# Side-chain replacements in a minibinder against a cyanobacterial HEAT repeat protein

An exposed phenylalanine, with a valine and a glutamine beside it, marked this site on a HEAT repeat domain-containing protein from Cyanophyceae. A 75-residue, three-helix minibinder lay across that mostly helical surface. All structures and binding outcomes here were computed from modelled interfaces, and none was measured.

Target sequence: MYAISFLSNYQGNQEVISTLTEVAANIAEAPFVRAQALEGIGNKLSHELPENLYQPAVSVVIQGLDDTEAEVRFWSCFAAGALEIKETLPKLQLLAQTDKT

Starting binder: PTKEEQLQALIDSLKAIWAQSDGDEPLLRRGVRAIRDDRGITRPVTDADLAEYRREAAEAQERVLEVLVRRHNAQ

Predicted complex (target, then binder):
Amino acid sequence: MYAISFLSNYQGNQEVISTLTEVAANIAEAPFVRAQALEGIGNKLSHELPENLYQPAVSVVIQGLDDTEAEVRFWSCFAAGALEIKETLPKLQLLAQTDKT
Amino acid sequence: PTKEEQLQALIDSLKAIWAQSDGDEPLLRRGVRAIRDDRGITRPVTDADLAEYRREAAEAQERVLEVLVRRHNAQ
């Protein structure tokens, strides 16, 4: 019973993360929409996901750190910190110095 | 579970993620107690600023949910 419940949640996480990644990567979506997707990634992404879902999600988080919109930068920083993406640490320190909104 | 039950569970999961933030208003979580206007002049955050932020965030979340629904139904 427990293993079946765990597997169902795992499949749901994949579908949710795939959707959030698609939205965050789509520049045709409004900045607030992309930012909400990044917030979701920061709260939901797990190393237990397949690399073909994990790596694209990490990539959109990193790309969001350079976004022109403050809202997108804010939630990208949240996601990077929550996921402990060490390669983003220098960028996060720079944003903290220049982007205090 | 049916396809529709699976979709509702995904929707509920995503809404629960965003609800984590509702108790701490996104602007307050950012530490924003003042807003810089178009002229660079700083002023305190008002209830109207918070309501506008909530409205925009809710619209954005509905758009994300629309994408989730479309992707799920295409399976």
């Amino acid at each position: 019973m427990y293993a079946i419940s765990f597997l169902s949640n795992y499949q749901g996480n994949q579908e949710v993360i795939s959707t959030l990644t698609e939205v965050a990567a789509n520049i045709a979506e409004a900045p607030f929409v992309r930012a909400q997707a990044l917030e979701g990634i920061g709260n939901k992404l797990s190393h237990e996901l397949p690399e073909n879902l994990y790596q694209p999600a990490v990539s959109v988080v990193i790309q969001g750190l350079d976004d022109t919109e403050a809202e997108v930068r804010f939630w990208s920083c949240f996601a990077a910190g929550a996921l402990e993406i060490k390669e983003t640490l220098p960028k996060l320190q720079l944003l903290a110095q220049t982007d205090k909104t | 579970p049916t396809k529709e039950e699976q979709l509702q569970a995904l929707i509920d999961s995503l809404k629960a993620i965003w609800a984590q933030s509702d108790g701490d208003e996104p602007l307050l979580r950012r530490g924003v107690r003042a807003i810089r206007d178009d002229r660079g002049i700083t002023r305190p955050v008002t209830d109207a600023d918070l309501a506008e932020y909530r409205r925009e965030a809710a619209e954005a979340q509905e758009r994300v949910l629309e994408v989730l629904v479309r992707r799920h139904n295409a399976q």

Each mutant was made from the running best and compared with it.

## Ala57 to Ile

The binder's Ala57, in helix 3, only grazed the target's Phe32 and Gln36. On this prediction, Ile there would make binding stronger. The new side chain packed against both residues, probably filling space that a methyl group had left open beside the aromatic ring. This mutant became the running best.

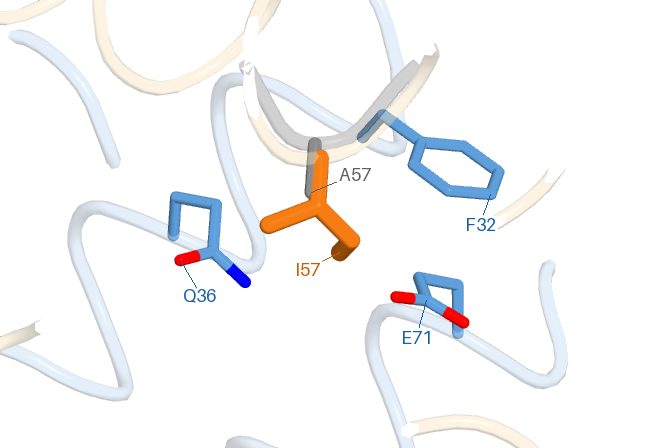
Ala57 (gray) to Ile (orange), with the target's Phe32, Gln36 and Glu71 in blue. Dashes in these pictures mark polar contacts in a single prediction; the text goes by what most predictions agree on, which may be fewer bonds.

## Ser21 to Thr and Gly23 to Ala

In binder helix 1, Ser21 hydrogen-bonded to the target's Glu39, while Gly23 had no lasting contact. With both replacements, predicted binding went up, and both were carried forward. Thr21 kept the hydrogen bond and added packing on the target's Phe78, whereas Ala23 stayed off the target. Threonine's extra methyl may have helped, as may alanine's preference for helices, but the two were not separated.

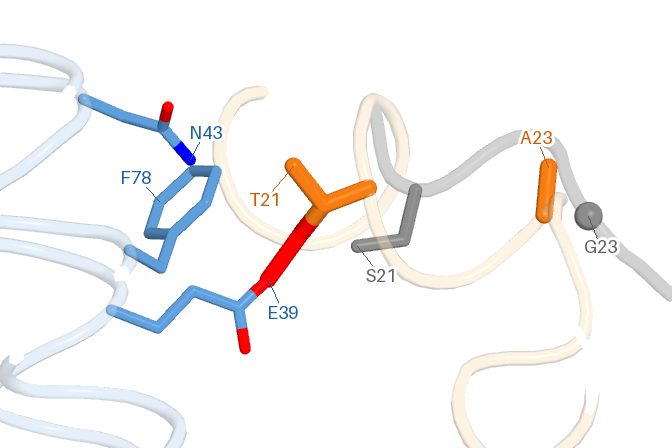
Ser21 to Thr and Gly23 to Ala, with the target's Glu39, Asn43 and Phe78.

## Ala60 to Gln and Arg63 to Leu

The binder's Ala60 sat against the target's Phe32, Val33 and Gln36, and Arg63 touched Val33 and formed a salt bridge with Glu29. For this mutant, the modelled interface bound far worse, and no reliable pose emerged. Crowding at position 60, loss of the charge pair, or both could have been responsible.

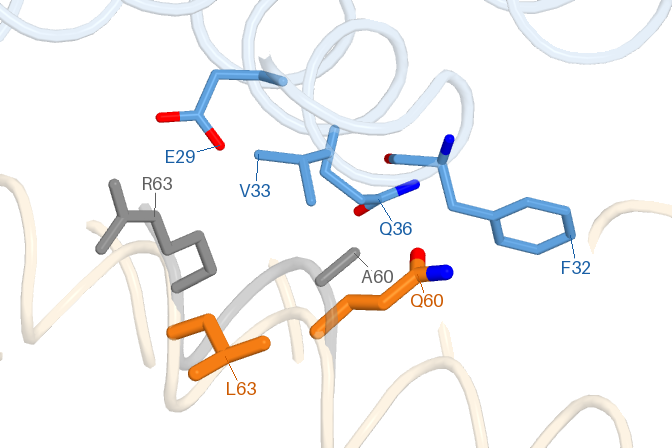
Ala60 to Gln and Arg63 to Leu, overlaid on the earlier pose by the target's Glu29, Phe32, Val33 and Gln36.

## Asp22 to Ile and Val64 to Leu

The binder's Asp22 had no stable contact, and Val64 brushed the target's Thr19, Leu20, Val23, Val33 and Ala37. The pair yielded a binder predicted to grip less firmly. Ile22 stayed clear, while Leu64 packed into that largely nonpolar patch. However, binder Leu14 lost the target's Leu20, and Ile17 and Trp18 lost hydrogen bonds to the target. Leucine may have wedged helix 1 away, though Ile22 could also have contributed.

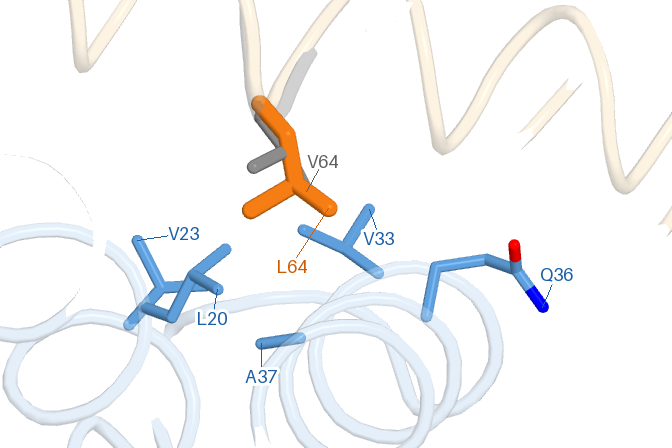
Val64 to Leu, with the target's Leu20, Val23, Val33, Gln36 and Ala37.

## Thr21 to Arg

The binder's Thr21 hydrogen-bonded to the target's Glu39 and rested on Phe78. Arg there was expected to weaken the complex. It formed a salt bridge with Glu39 and reached the target's Trp75, but gave up Phe78. A compact side chain seemed to suit this spot better than a long, flexible, charged one.

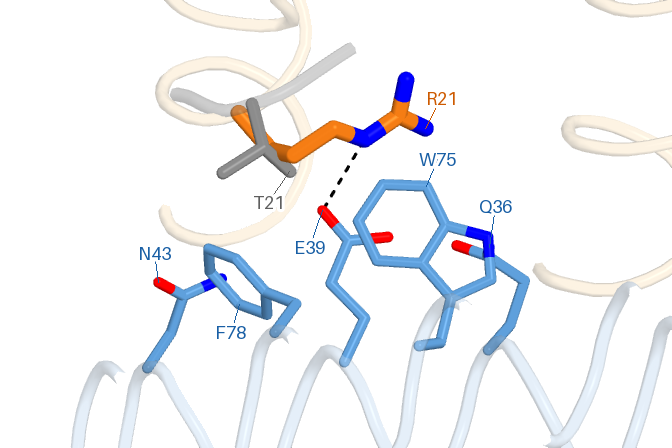
Thr21 to Arg, with the target's Gln36, Glu39, Asn43, Trp75 and Phe78.

## Glu56 to Gly and Arg71 to Leu

The binder's Glu56 lay against the target's Phe32. Further along helix 3, Arg71 hydrogen-bonded to the target's Ser18 and Thr19 and paired with Glu22. The predicted result was a large setback, with no dependable pose. Leucine could not supply those polar bonds, and glycine both removed packing and may have loosened the helix, so either could have mattered.

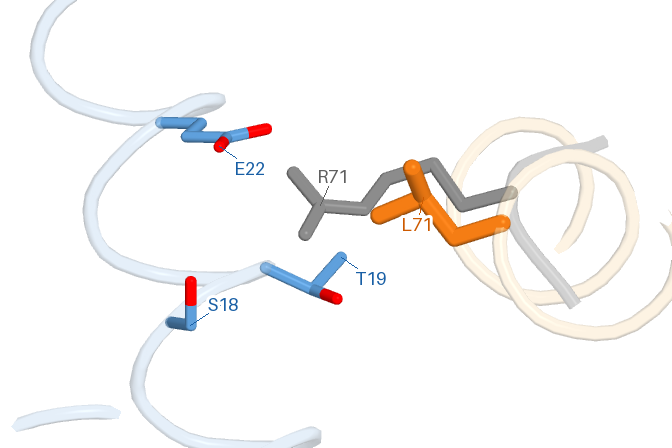
Arg71 to Leu, with the target's Ser18, Thr19 and Glu22.

## Trp18 to Arg and Arg71 to Ser

The binder's Trp18 packed on the target's Gln36 and Glu39 and hydrogen-bonded to the Gln36 backbone, while Arg71 held Ser18, Thr19 and Glu22. On this prediction, replacing both would make binding much weaker. The binder could not be placed with confidence. Losing a broad ring and a long, charged side chain together probably removed too much support.

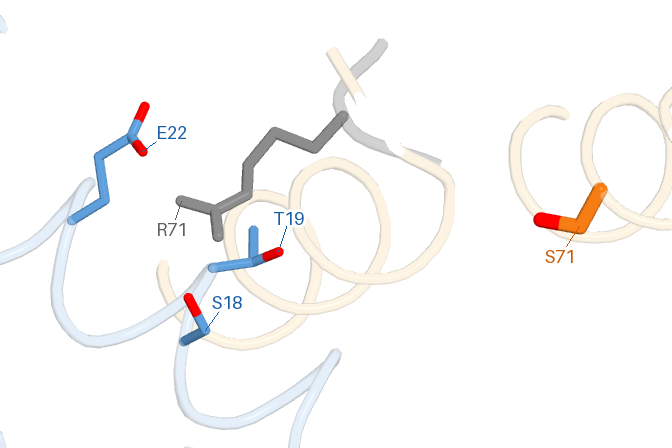
Arg71 to Ser, overlaid on the earlier pose by the target's Ser18, Thr19 and Glu22.

## Asp22 to Glu

The binder's Asp22, in helix 1, made no persistent contact. With Glu, computed binding was essentially flat, and the running best stood. The longer acid also failed to engage the target, which likely explained the indifference.

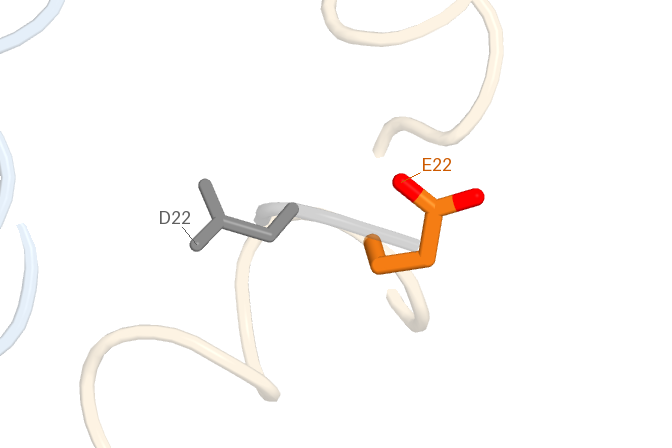
Asp22 to Glu, the old binder overlaid on the new pose, with no target residue close enough to draw.

## Ile57 to Thr and Ala60 to Val

Both binder residues packed on the target's Phe32 and Gln36, and Ala60 also met Val33. For this mutant, the interface was predicted to bind far worse. Thr57 lost Phe32 and barely reached Gln36. Val60 kept alanine's partners, but binder Ile17 and Trp18 lost hydrogen bonds to the target. Poorer nonpolar cover at 57 and extra bulk at 60 were both plausible causes.

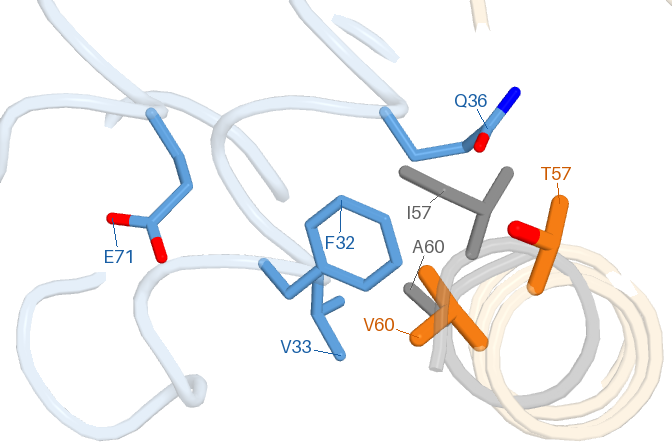
Ile57 to Thr and Ala60 to Val, with the target's Phe32, Val33, Gln36 and Glu71.

## Leu10 to Arg

The binder's Leu10, in helix 1, lay on the target's Gly12, Glu15 and Val16. Arg yielded a binder expected to grip about as firmly, and it was not kept. It retained those contacts and added a salt bridge to Glu15. Its aliphatic stem probably stood in for leucine, while a charge pair at the interface edge added little.

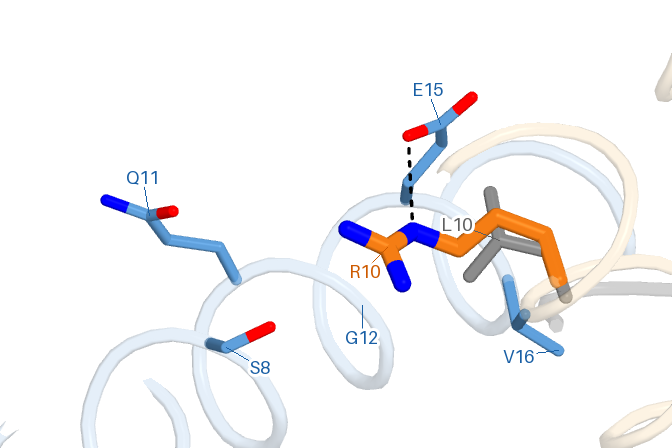
Leu10 to Arg, with the target's Gly12, Glu15 and Val16.

## Leu68 to Phe

The binder's Leu68, in helix 3, packed on the target's Thr19. Phe was expected to weaken the complex. The ring spread onto the target's Glu15 and Val16 as well, but neighbouring binder Val67 lost Thr19. The added bulk may have disturbed the helix's fit despite touching more residues.

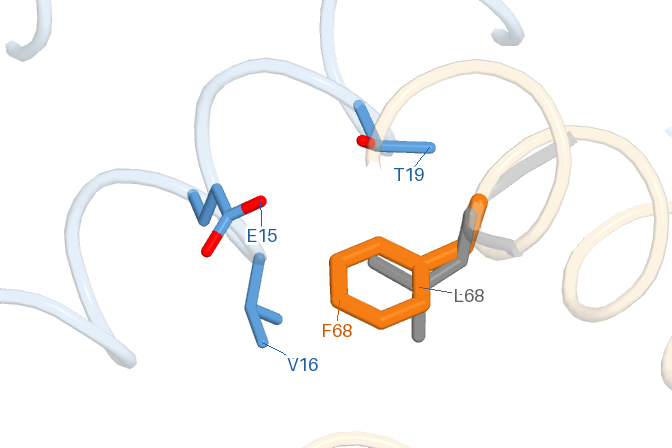
Leu68 to Phe, with the target's Glu15, Val16 and Thr19.

## Ala60 to Gly

The binder's Ala60 nestled among the target's Phe32, Val33 and Gln36. Gly was a predicted setback. It scarcely touched those residues, and binder Ile57 lost its packing on Phe32. Alanine's methyl probably both filled a small space and steadied the helix.

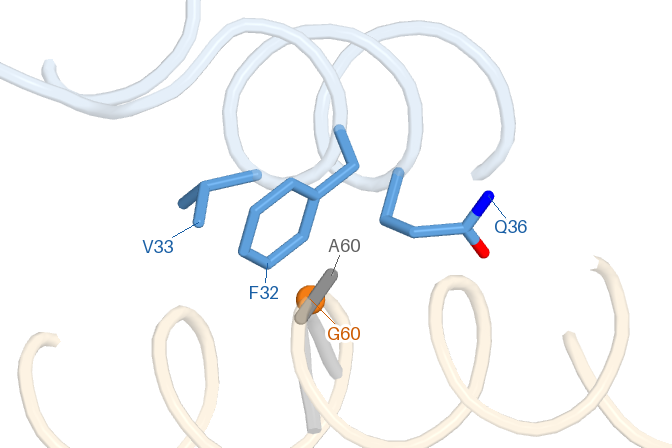
Ala60 to Gly, with the target's Phe32, Val33 and Gln36.

## Arg30 to Pro

In helix 2, the binder's Arg30 had touched the target's Glu71 and Phe74 in the starting design, but had no steady partner in the running best. On this prediction, Pro would make binding no different, so it was left behind. Pro30 made no contact either, though binder Leu27 gained the target's Phe74. Proline often disrupts helices, and the contacts did not explain its tolerance here.

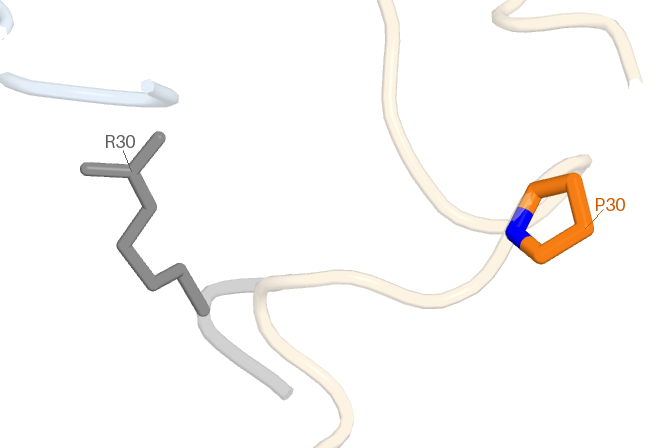
Arg30 to Pro, the old binder overlaid on the new pose, with no target residue close enough to draw.

## Arg30 to Lys

The same unengaged binder arginine was replaced with Lys. Predicted binding was level with the running best, which stayed in place. Lys30 kept the positive charge and found no lasting partner, suggesting that little depended on this side chain.

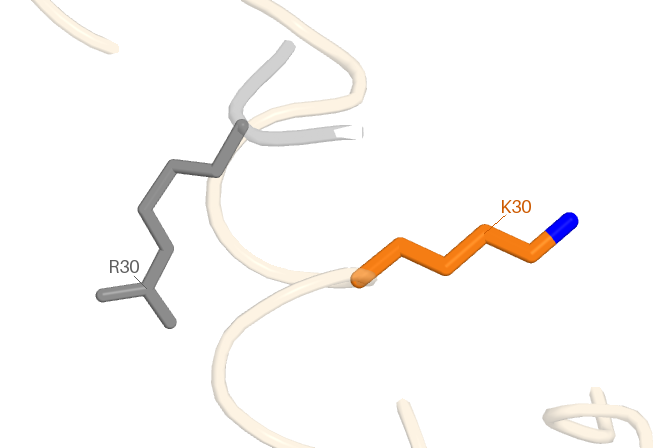
Arg30 to Lys, the old binder overlaid on the new pose, with no target residue near enough to show.

## Val64 to Asp

The binder's Val64 lightly touched the target's patch around Leu20, Val23, Val33 and Ala37. With Asp, the modelled interface bound far worse and had no trustworthy pose. Burying a carboxylate among nonpolar side chains would strip away its water without offering a partner. Even light contacts apparently restricted the chemistry allowed.

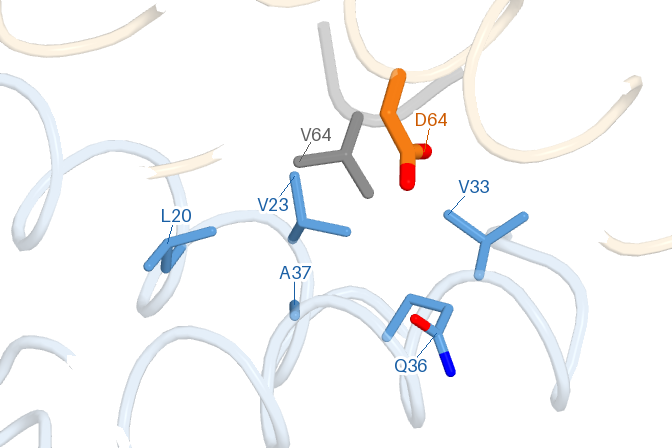
Val64 to Asp, overlaid on the earlier pose by the target's Leu20, Val23, Val33, Gln36 and Ala37.

## Arg36 to Leu

The binder's Arg36, in helix 2, had no steady contact with the target. Leu yielded a binder predicted to grip much more firmly, and this became the running best. Leu36 made no contact itself, but binder Leu27 now packed on the target's Phe74 and Trp75. Binder Thr21 exchanged its hydrogen bond to the target's Glu39 for packing. The effect was presumably indirect, perhaps through better seating of helix 2 against the aromatic patch.

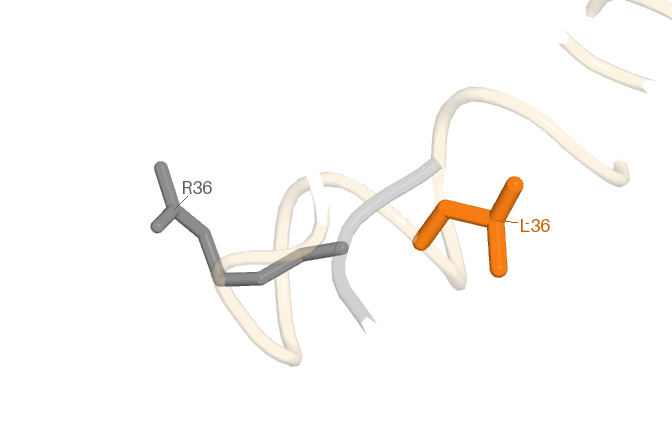
Arg36 to Leu, the old binder overlaid on the new pose, with no target residue close enough to draw.

## Arg30 to Glu

In the new running best, the binder's Arg30 packed on the target's Phe74. Glu was expected to leave the complex about unchanged and was not adopted. It touched Phe74 too, so the sign of the charge seemed unimportant here.

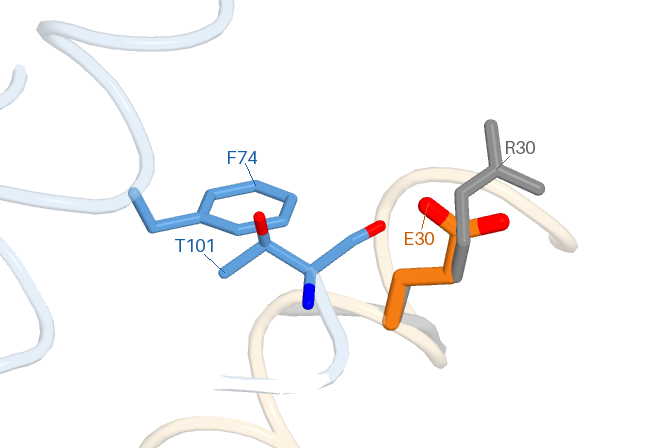
Arg30 to Glu, with the target's Phe74 and Thr101.

## His72 to Asn

The binder's His72, late in helix 3, packed against and hydrogen-bonded to the target's Glu15. Asn was predicted to be a neutral change and was not retained. It hardly reached Glu15, and a few other contacts dropped away. Binder Arg71 gained a salt bridge to that glutamate, which may have compensated.

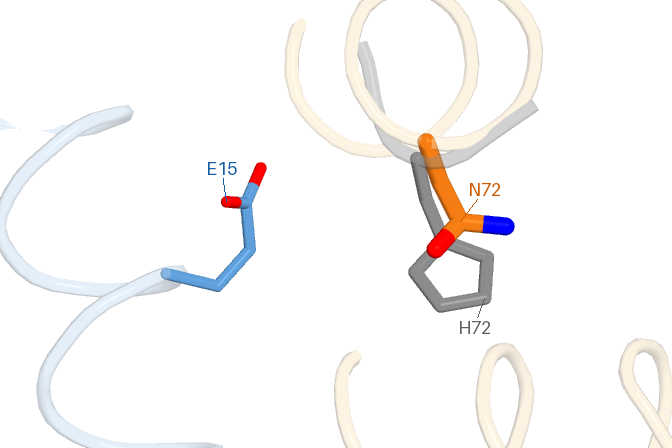
His72 to Asn, with the target's Glu15.

## Leu68 to Asp and Arg71 to Val

The binder's Leu68 rested on the target's Thr19, and Arg71 bonded to Ser18, Thr19 and Glu22. On this prediction, the two replacements would make binding weaker. Asp68 kept Thr19 and added a hydrogen bond to it, but Val71 only skimmed Thr19 and Glu22. Losing arginine's bonds and bringing an acid near the target's glutamates could each have contributed.

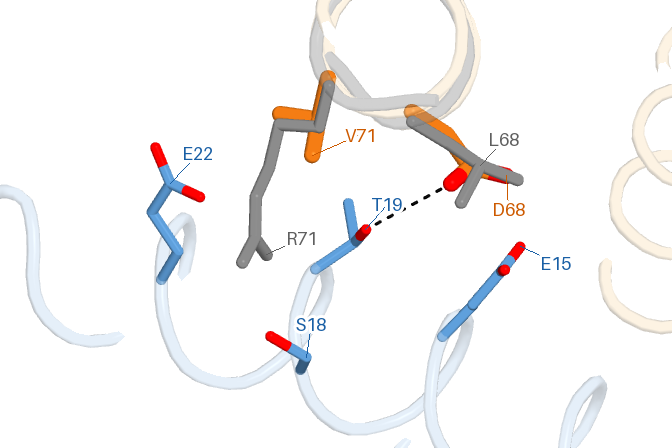
Leu68 to Asp and Arg71 to Val, with the target's Glu15, Ser18, Thr19 and Glu22.

## The overall best and the target's preferences

The overall best carried Ala57 to Ile, Ser21 to Thr, Gly23 to Ala and Arg36 to Leu. It was predicted to bind far better than the starting design, with a confidently modelled interface.

Final binder: PTKEEQLQALIDSLKAIWAQTDADEPLLRRGVRAILDDRGITRPVTDADLAEYRREIAEAQERVLEVLVRRHNAQ

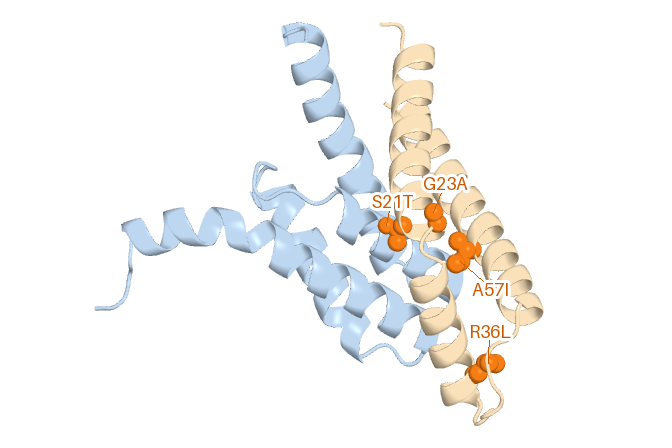
The final complex, with the target in pale blue, the binder in pale orange and the side chains changed from the start as orange spheres.

The predictions favored closely fitted nonpolar packing along binder helix 3: Ile57 and a small Ala60 against the target's Phe32 and Gln36, Val64 over its nonpolar patch, and Leu68 on Thr19. They also favored a compact Thr21 near the target's Phe78, and Leu at binder position 36, which accompanied Leu27 packing on the target's Phe74 and Trp75.

The binder's Trp18, Arg63 and Arg71 looked worth preserving for their polar bonds to the target's Gln36, Glu29 and Ser18–Glu22 stretch, respectively, although each was replaced only in double mutants. Binder positions 10, 30 and 72 tolerated the replacements tried.

The choices to avoid, by these predictions, were Asp at 64, Gly at 60, Phe at 68 and Arg at 21. Extra bulk at 60 or 64 was also suspect, though tested only alongside other replacements. A new salt bridge or a wider contact patch was not enough by itself to improve predicted binding.